An asparagine on one of the target's helices sits at a busy spot in this site, ringed by acidic, aliphatic and aromatic side chains from the binder. The target is a methyltransferase type 11 domain-containing protein from Flavobacteriales, and its partner is a 72-residue minibinder. Nothing here is measured in a laboratory: the structures are predicted, and each effect is judged from the computed interface.

Target sequence: MNYSLKNKKILHVAPEENLSKYLKNLSTSYISIDLHDKDVMIKMDVTNLEFKDKMFDLILCNHVLEHIQDDIKAMKELYRVLNNNGLAILQVPISYQLEKTFEDFSIVEEKERLMNFGQEDHVRIYGQDYFDRLKSVGFQVHKLYEPSEIGFNASFLRRTGLIENEKLIICFKQ

Starting binder: MYSPEQRKFFIGVAILSALDIFEKYILGGPYSDPEIRKKFNVIPKNPDDNKTEEEIKQEFYDLLKKHGVEYQ

Folding the sequences together gives this model.
């Protein structure tokens, strides 16, 4: 018995179903937000969080930043509300073939976004400079666990269709 | 330095996040389109794989058990 989330304050942005269930079973201090989803506790824009500085020990915000035009503003807000020594998990789809993120905010029509970014409501495809964006707002970035270490071998990835090079990224606030 | 229990938690997050991606984006979602899969360098699905969606979901649960992660 060792690590416990019971006394940890958790912010979950745009909560995924399985992950939300897991986190709620581990902690009694769980808050979920989303801009548009009615099934969250609080409707809120991640670029302007209505929380005080240093409120949360753990933040999860997965597959959100690629939808946000000013992703740096969102990252600054997530950093602001995270406690010192707190952790954030901010996973996005990354094309490791790109050194620089591809973004073009003049592309506003859903059909054009689908063609350029792969989804009707995406505004970019993140490249390897995604990690530099995280560092620019103050996060220390820890790349944990290669997929093979978790058990995501080639056969599993082919069966599931998951992105083969997705690592777990831990963002740390000192 | 993360404790053994913290590492178990991170592994659980990774597996469950992947399960959520599988259910939302891959099963009937945008990554089911071959042109979108190419754009994100997603491995083409093996056409000879006869496993059902439930059998594939069970592989995620088996991975959680393998790492000692309690879920459900």
């Amino acid at each position: 018995m060792n690590y416990s989330l019971k006394n940890k304050k958790i912010l979950h942005v745009a909560p995924e179903e399985n992950l939300s269930k897991y986190l709620k079973n581990l902690s009694t201090s769980y808050i979920s937000i989303d801009l548009h989803d009615k099934d969250v506790m609080i409707k809120m824009d991640v670029t302007n969080l209505e929380f005080k500085d240093k409120m949360f020990d753990l933040i999860l915000c997965n597959h959100v930043l690629e939808h946000i035009q000013d992703d740096i503003k969102a990252m600054k807000e997530l950093y602001r509300v995270l406690n010192n020594n707190g952790l954030a998990i901010l996973q996005v789809p990354i094309s490791y073939q790109l050194e620089k993120t591809f973004e073009d905010f003049s592309i506003v029509e859903e059909k054009e976004r689908l063609m350029n970014f792969g989804q009707e409501d995406h505004v970019r495809i993140y490249g390897q400079d995604y990690f530099d964006r995280l560092k620019s707002v103050g996060f220390q970035v820890h790349k944990l666990y290669e997929p093979s270490e978790i058990g995501f071998n080639a056969s599993f990835l082919r069966r599931t269709g998951l992105i083969e090079n997705e690592k777990l990224i831990i963002c740390f606030k000192q | 330095m993360y404790s053994p229990e913290q590492r178990k938690f991170f592994i659980g997050v990774a597996i469950l996040s992947a399960l959520d991606i599988f259910e939302k984006y891959i099963l009937g979602g945008p990554y089911s389109d071959p042109e979108i899969r190419k754009k994100f360098n997603v491995i083409p699905k093996n056409p000879d794989d006869n496993k059902t969606e439930e059998e594939i979901k069970q592989e995620f649960y088996d991975l959680l058990k393998k790492h000692g992660v309690e879920y459900q």

The binder's long first helix runs past that asparagine, target N18, and across a largely hydrophobic surface. Its second helix lies near target P93 and I125, and its third near target I150, F156 and R159. Each step alters the running best, and its substitutions carry forward only if the variant ranks better.

Step 1 changes K to T at position 8 and Y to F at position 71, and the variant ranks about level with the start. Binder K8 only grazes target Y22, and T8 has no stable contact. Without its hydroxyl, binder loop residue 71 loses a hydrogen bond to target N18 and contact with K21, but still lies against N18 and Y22. That bond appears dispensable. The start remains the running best.

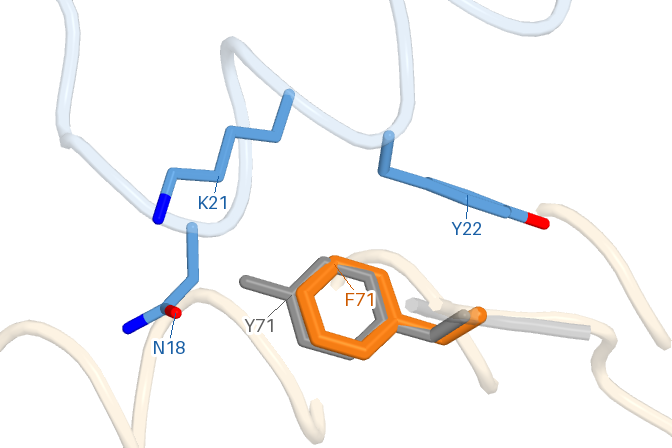
Y to F at position 71, with the old side chain gray, the new one orange, and target N18, K21 and Y22 blue. Each close-up shows one of several predicted models, with close polar atoms joined by dashes; the text goes by what most predictions agree on, which may be fewer bonds.

Step 2 combines R to Q at position 7, F to L at position 9 and I to L at position 43, which is predicted to boost binding. In the first helix, F9 spreads across target Y3, L5, Y22, L23, L26 and L58, whereas L9 rests only on L5. Binder loop residue 43 keeps target E164 but leaves L157 and R158, and binder residue 7 stays peripheral. These shrinking contacts do not explain the gain, and no substitution is isolated. All three carry forward.

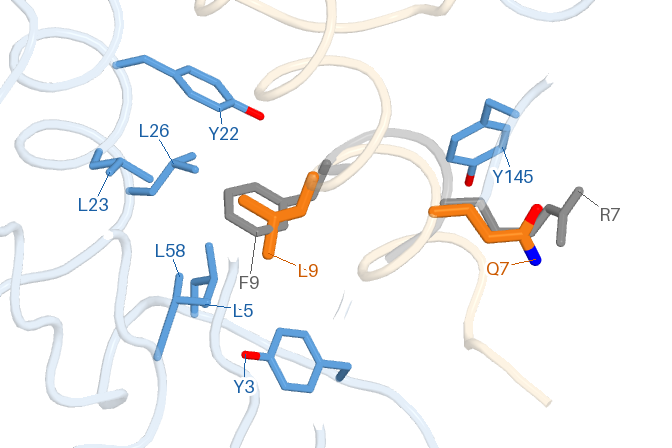
F to L at position 9 and R to Q at position 7, with target residues including L5, Y22, L58 and Y145.

Step 3 tries L to A at position 19, D to M at position 20 and E to W at position 70, and ranks far worse. The model cannot place this variant reliably, so only the old contacts offer clues. Binder D20 hydrogen-bonds to the backbone of target N18 and L19 near the start of a helix, where exposed amides suit a carboxylate. Methionine cannot match that, a plausible cause, though the other substitutions may contribute.

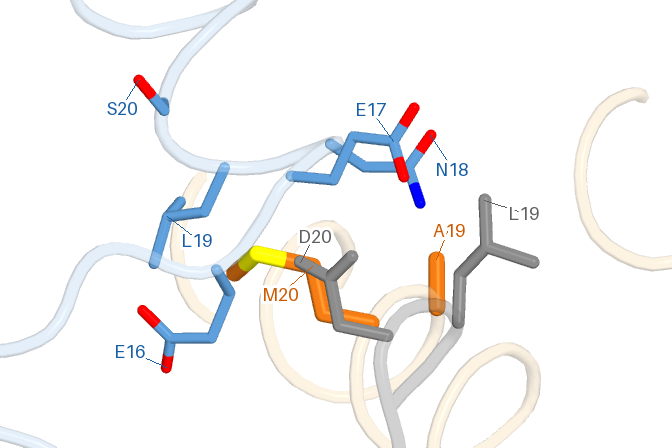
D to M at position 20 and L to A at position 19, laid onto the earlier pose beside target E16 through S20.

Step 4 makes A to V at position 18, D to H at position 20 and H to I at position 67, a set strongly disfavored by the calculation. No dependable binding arrangement emerges. The binder again gives up the D20 carboxylate, and also the third-helix side chain that hydrogen-bonds to the backbone of target I150. Valine meanwhile adds bulk where alanine meets target F152 and L162. Any of these could matter.

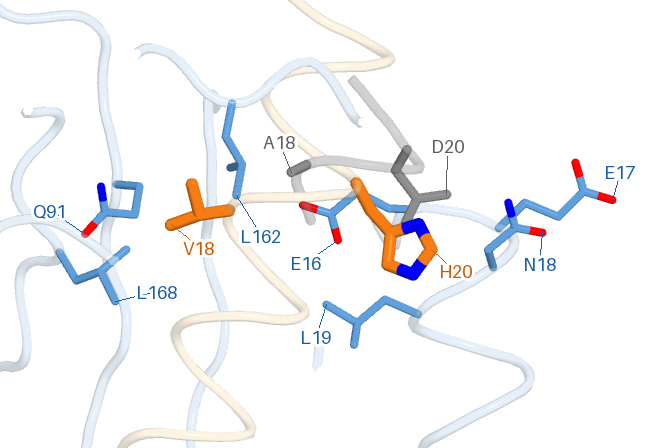
D to H at position 20 and A to V at position 18, with target residues including E16, N18, L19 and L162.

Step 5 changes only L to G at position 9 and greatly underperforms in silico. Leucine's packing against target L5 gives way to a faint touch on Y22, and binder F10 loses target Y145. Glycine probably costs both hydrophobic contact and helix stability, since its flexible backbone pays more to hold a helical shape.

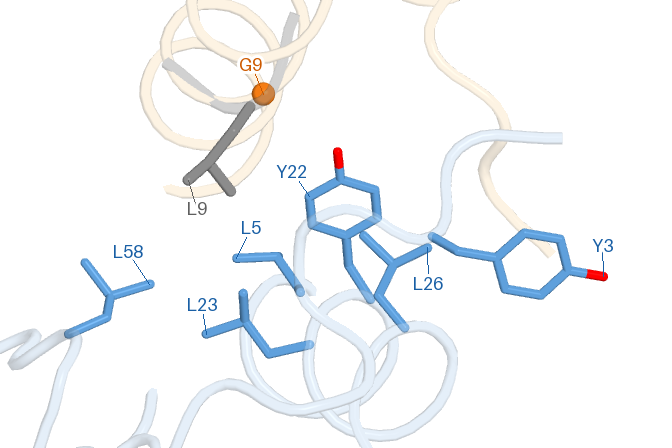
L to G at position 9, with target Y3, L5, Y22, L23, L26 and L58.

Step 6 pairs A to Q at position 18 with D to P at position 20, leaving the design much less likely to bind, by the model. Binder Q18 still meets target F152 and L162. P20 keeps contact with target E16 but none of the aspartate's hydrogen bonds, and binder E23 loses its bond to target N18. The lost bonds and proline's tendency to distort a helix are likely causes, although glutamine's share is unknown.

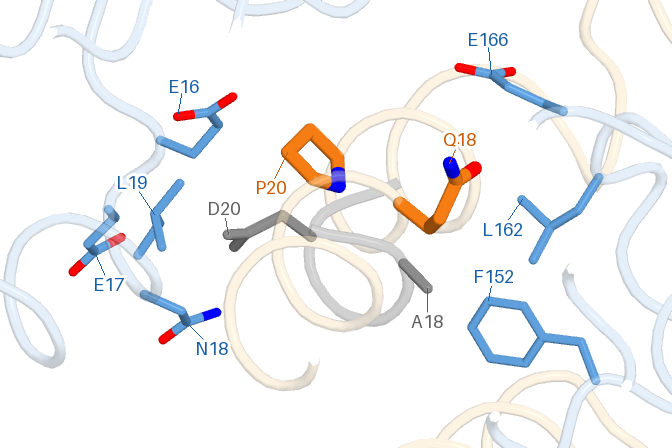
D to P at position 20 and A to Q at position 18, with target residues including E16, N18, F152 and L162.

Step 7 brings F to L at position 22 and K to Y at position 51, with essentially no change in predicted binding. Binder residue 22, in the first helix, shifts from target T160 to L162. Loop residue 51 keeps its contact with target R159 while shedding a like charge. Either that repulsion matters little or other changes offset the relief. The running best is still the design from step 2.

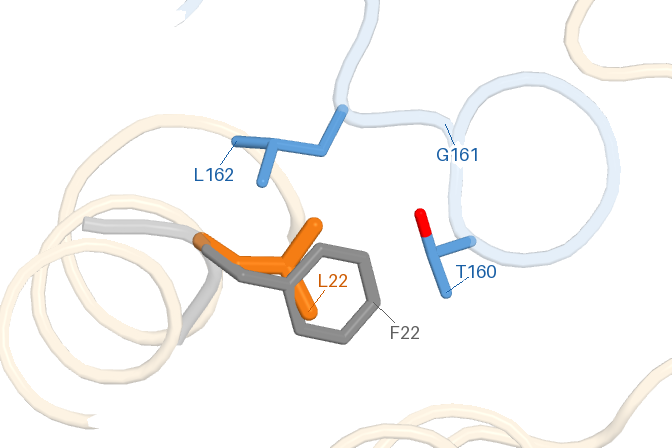
F to L at position 22, with target T160, G161 and L162.

Step 8 introduces K to Y at position 39, F to W at position 60 and H to Y at position 67, and ranks far worse. Binder Y39 only brushes target S95. In the third helix, W60 adds target F152 to its contacts with F156, T160 and L162, while Y67 bonds to the backbone of target E149 instead of I150. The larger rings may fit awkwardly, but the contacts alone do not account for the drop.

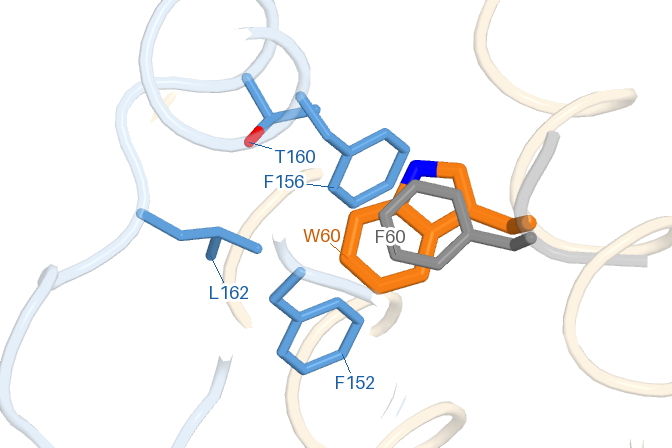
F to W at position 60, with target F152, F156, T160 and L162.

Step 9 couples A to P at position 14 with L to V at position 43 and is predicted to diminish binding. Both residues gain contact: P14 settles against target I150 and L168, and V43 reaches target L157 and R158. However, binder F10 loses target Y145 and binder I15 loses target I150. Proline lacks the backbone hydrogen a helix relies on and may disturb these neighbors, though valine's effect cannot be separated.

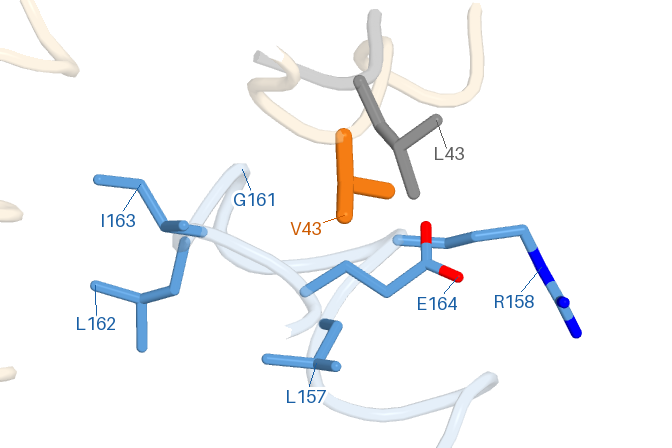
L to V at position 43, with target residues including L157, R158 and E164.

Step 10 changes I to T at position 56 and outperforms the running best in silico. This third-helix isoleucine only skims target R159 and T160, whereas threonine hydrogen-bonds to R159. A small hydroxyl-bearing side chain plausibly suits the arginine's charged end better than a hydrocarbon does. Elsewhere, the backbone of binder P30 gains a bond to target Q119, and binder Y31 meets target G118. T56 carries forward.

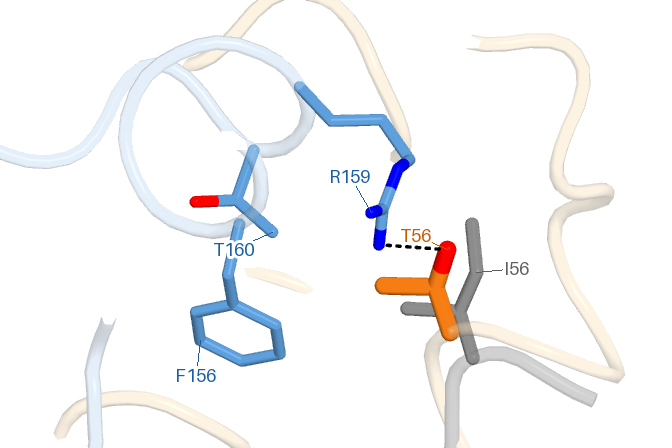
I to T at position 56, with target F156, R159 and T160.

Step 11 tries L to A at position 9, which the calculation disfavors. Alanine makes only glancing contact with target L5, Y22 and L26, and the new contacts of binder P30 and Y31 disappear. Alanine forms helices well, so this result and glycine's together suggest that the position needs hydrophobic reach as well as a stable backbone.

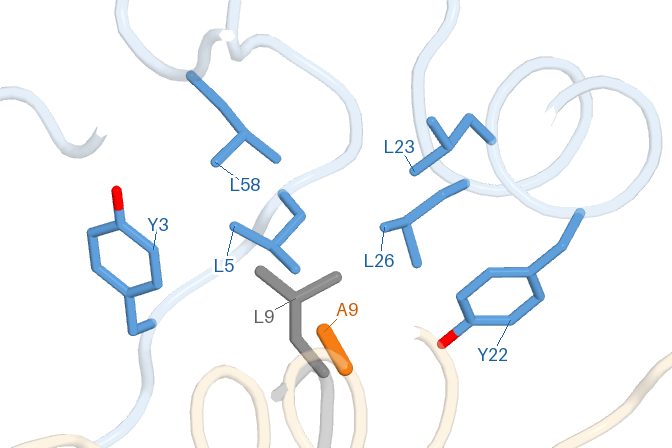
L to A at position 9, with target Y3, L5, Y22, L23, L26 and L58.

Step 12, G to D at position 12, is predicted to diminish binding sharply. Glycine scarcely meets target Y22, while aspartate both presses against it and hydrogen-bonds to it. Yet binder I21, P30 and Y31 lose contacts elsewhere. There may be too little room, or too little water, for a charged side chain on this part of the first helix. A new hydrogen bond need not repay such costs.

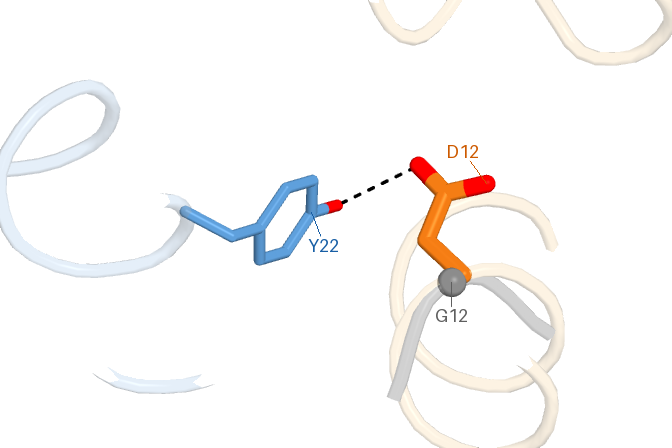
G to D at position 12, beside target Y22.

Step 13 makes A to K at position 14 and K to L at position 39, and the design is more likely to bind, by the model. Where alanine hardly reaches the target, K14 lays its long chain against Y145 and I150 and hydrogen-bonds to the E166 backbone. In the second helix, L39 retains a backbone bond to target S95 and adds packing against S95, Q97, L98 and I125. Both look chemically well matched, so the credit cannot be divided. Both join the running best.

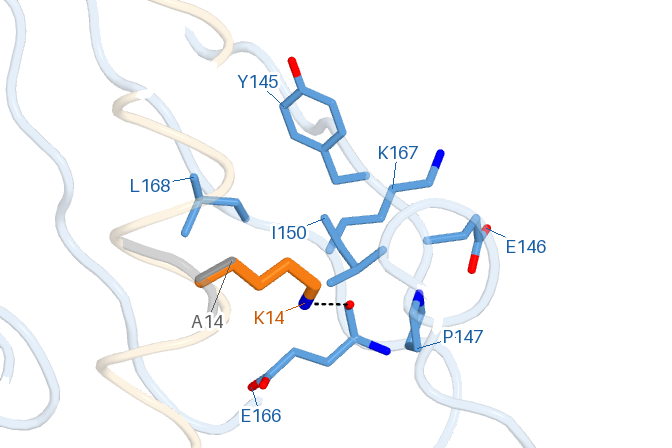
A to K at position 14, with target residues including Y145, I150 and E166.

Step 14 combines F to V at position 40, E to P at position 59 and F to Y at position 60, and ranks far worse. The variant has no trustworthy placement. In the running best, F40 nestles among target P93, I94, S95, I125 and I163, and E59 forms a salt bridge with target R159. Shrinking the first, replacing the second with a helix-breaking proline, or adding a hydroxyl near target F156 could each be responsible.

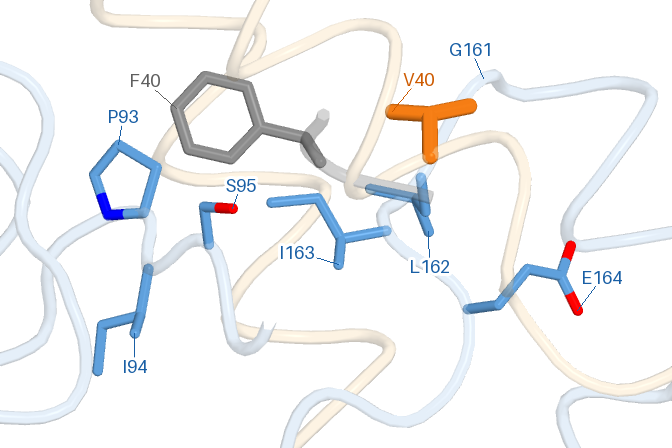
F to V at position 40, laid onto the earlier pose with target residues including P93, I94, S95 and I163.

Step 15 tries Y to T at position 2, L to N at position 19 and E to R at position 59, and underperforms badly in silico. The predicted complex is too uncertain to read. The binder loses a tyrosine that lies against target L87, H142 and L144, and a leucine that meets target N18. It also puts a positive charge where glutamate pairs with target R159. Repulsion there is a reasonable but untested explanation.

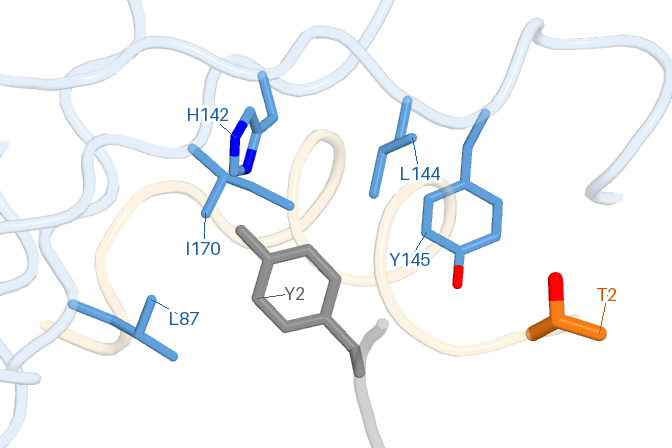
Y to T at position 2, laid onto the earlier pose with target L87, H142, L144, Y145 and I170.

Step 16 changes A to G at position 18 and ranks about the same. Alanine's packing against target F152 and L162 dwindles to a light touch on L162, while binder F60 picks up F152, perhaps compensating. The methyl group seems unnecessary, and glycine is evidently tolerated at some places in this helix. The running best keeps alanine.

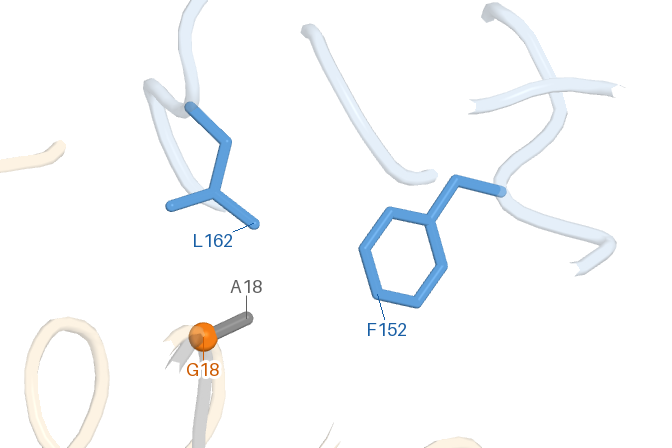
A to G at position 18, with target F152 and L162.

Step 17 pairs F to M at position 60 with H to P at position 67 and is heavily disfavored by the calculation. M60 holds target F156 but loses T160, and P67 gives up both the packing and the hydrogen bond at target I150. Binder I15 also parts from target I150 and F152. This whole patch appears to loosen, though neither substitution is tested alone.

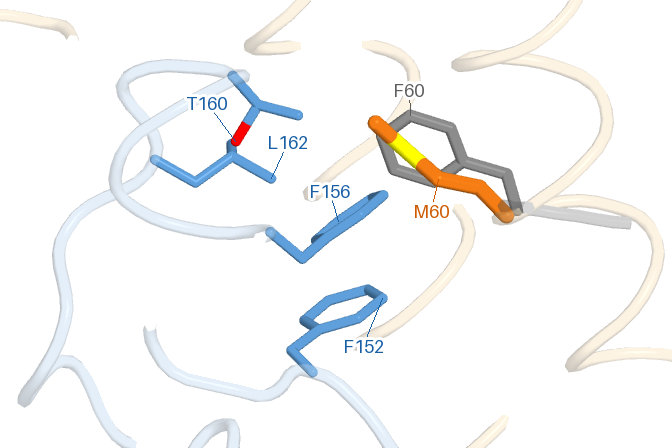
F to M at position 60, with target F152, F156, T160 and L162.

The overall best is the design from step 13, carrying Q7, L9, K14, L39, L43 and T56. It ranks far better than the start, and its interface is predicted with confidence.

Final binder: MYSPEQQKLFIGVKILSALDIFEKYILGGPYSDPEIRKLFNVLPKNPDDNKTEEETKQEFYDLLKKHGVEYQ

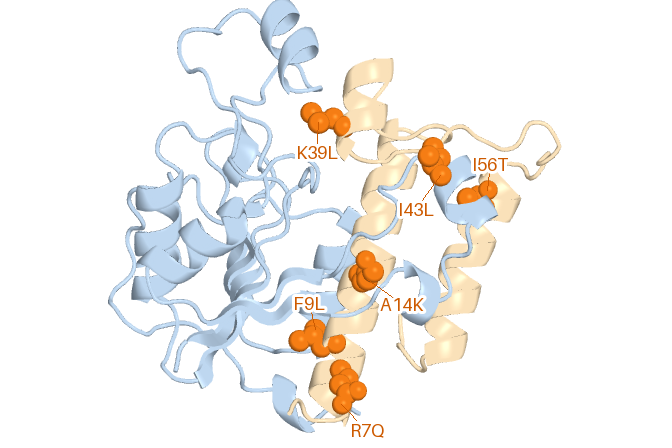
The final complex, with the target pale blue, the binder pale orange, and side chains that differ from the start as orange spheres.

The predictions favor a first helix with a hydrophobic face, formed by binder L9, F10, V13 and I15, and an aspartate at position 20 that meets the target backbone around N18. Every variant lacking D20 ranks far worse, though each carries other substitutions. Position 9 prefers leucine to alanine or glycine, and position 12 prefers glycine to aspartate. Lysine at 14 and leucine at 39 are favored as a pair, while positions 8, 18, 22, 51 and 71 show some tolerance.

Beyond that helix, the favored design holds aromatic Y2 against target H142 and L144, F40 against target P93 and I163, and F60 against target F156, with H67 bonded to the backbone of target I150. Target R159 is met by a glutamate at 59 and a threonine at 56, the only gain traced to a single substitution. On evidence from combined substitutions, the predictions argue against proline within the helices, larger rings at both 60 and 67, and charge reversal at 59. They favor side chains matched to the local space and polarity, and extra contact alone is no guarantee of a better rank.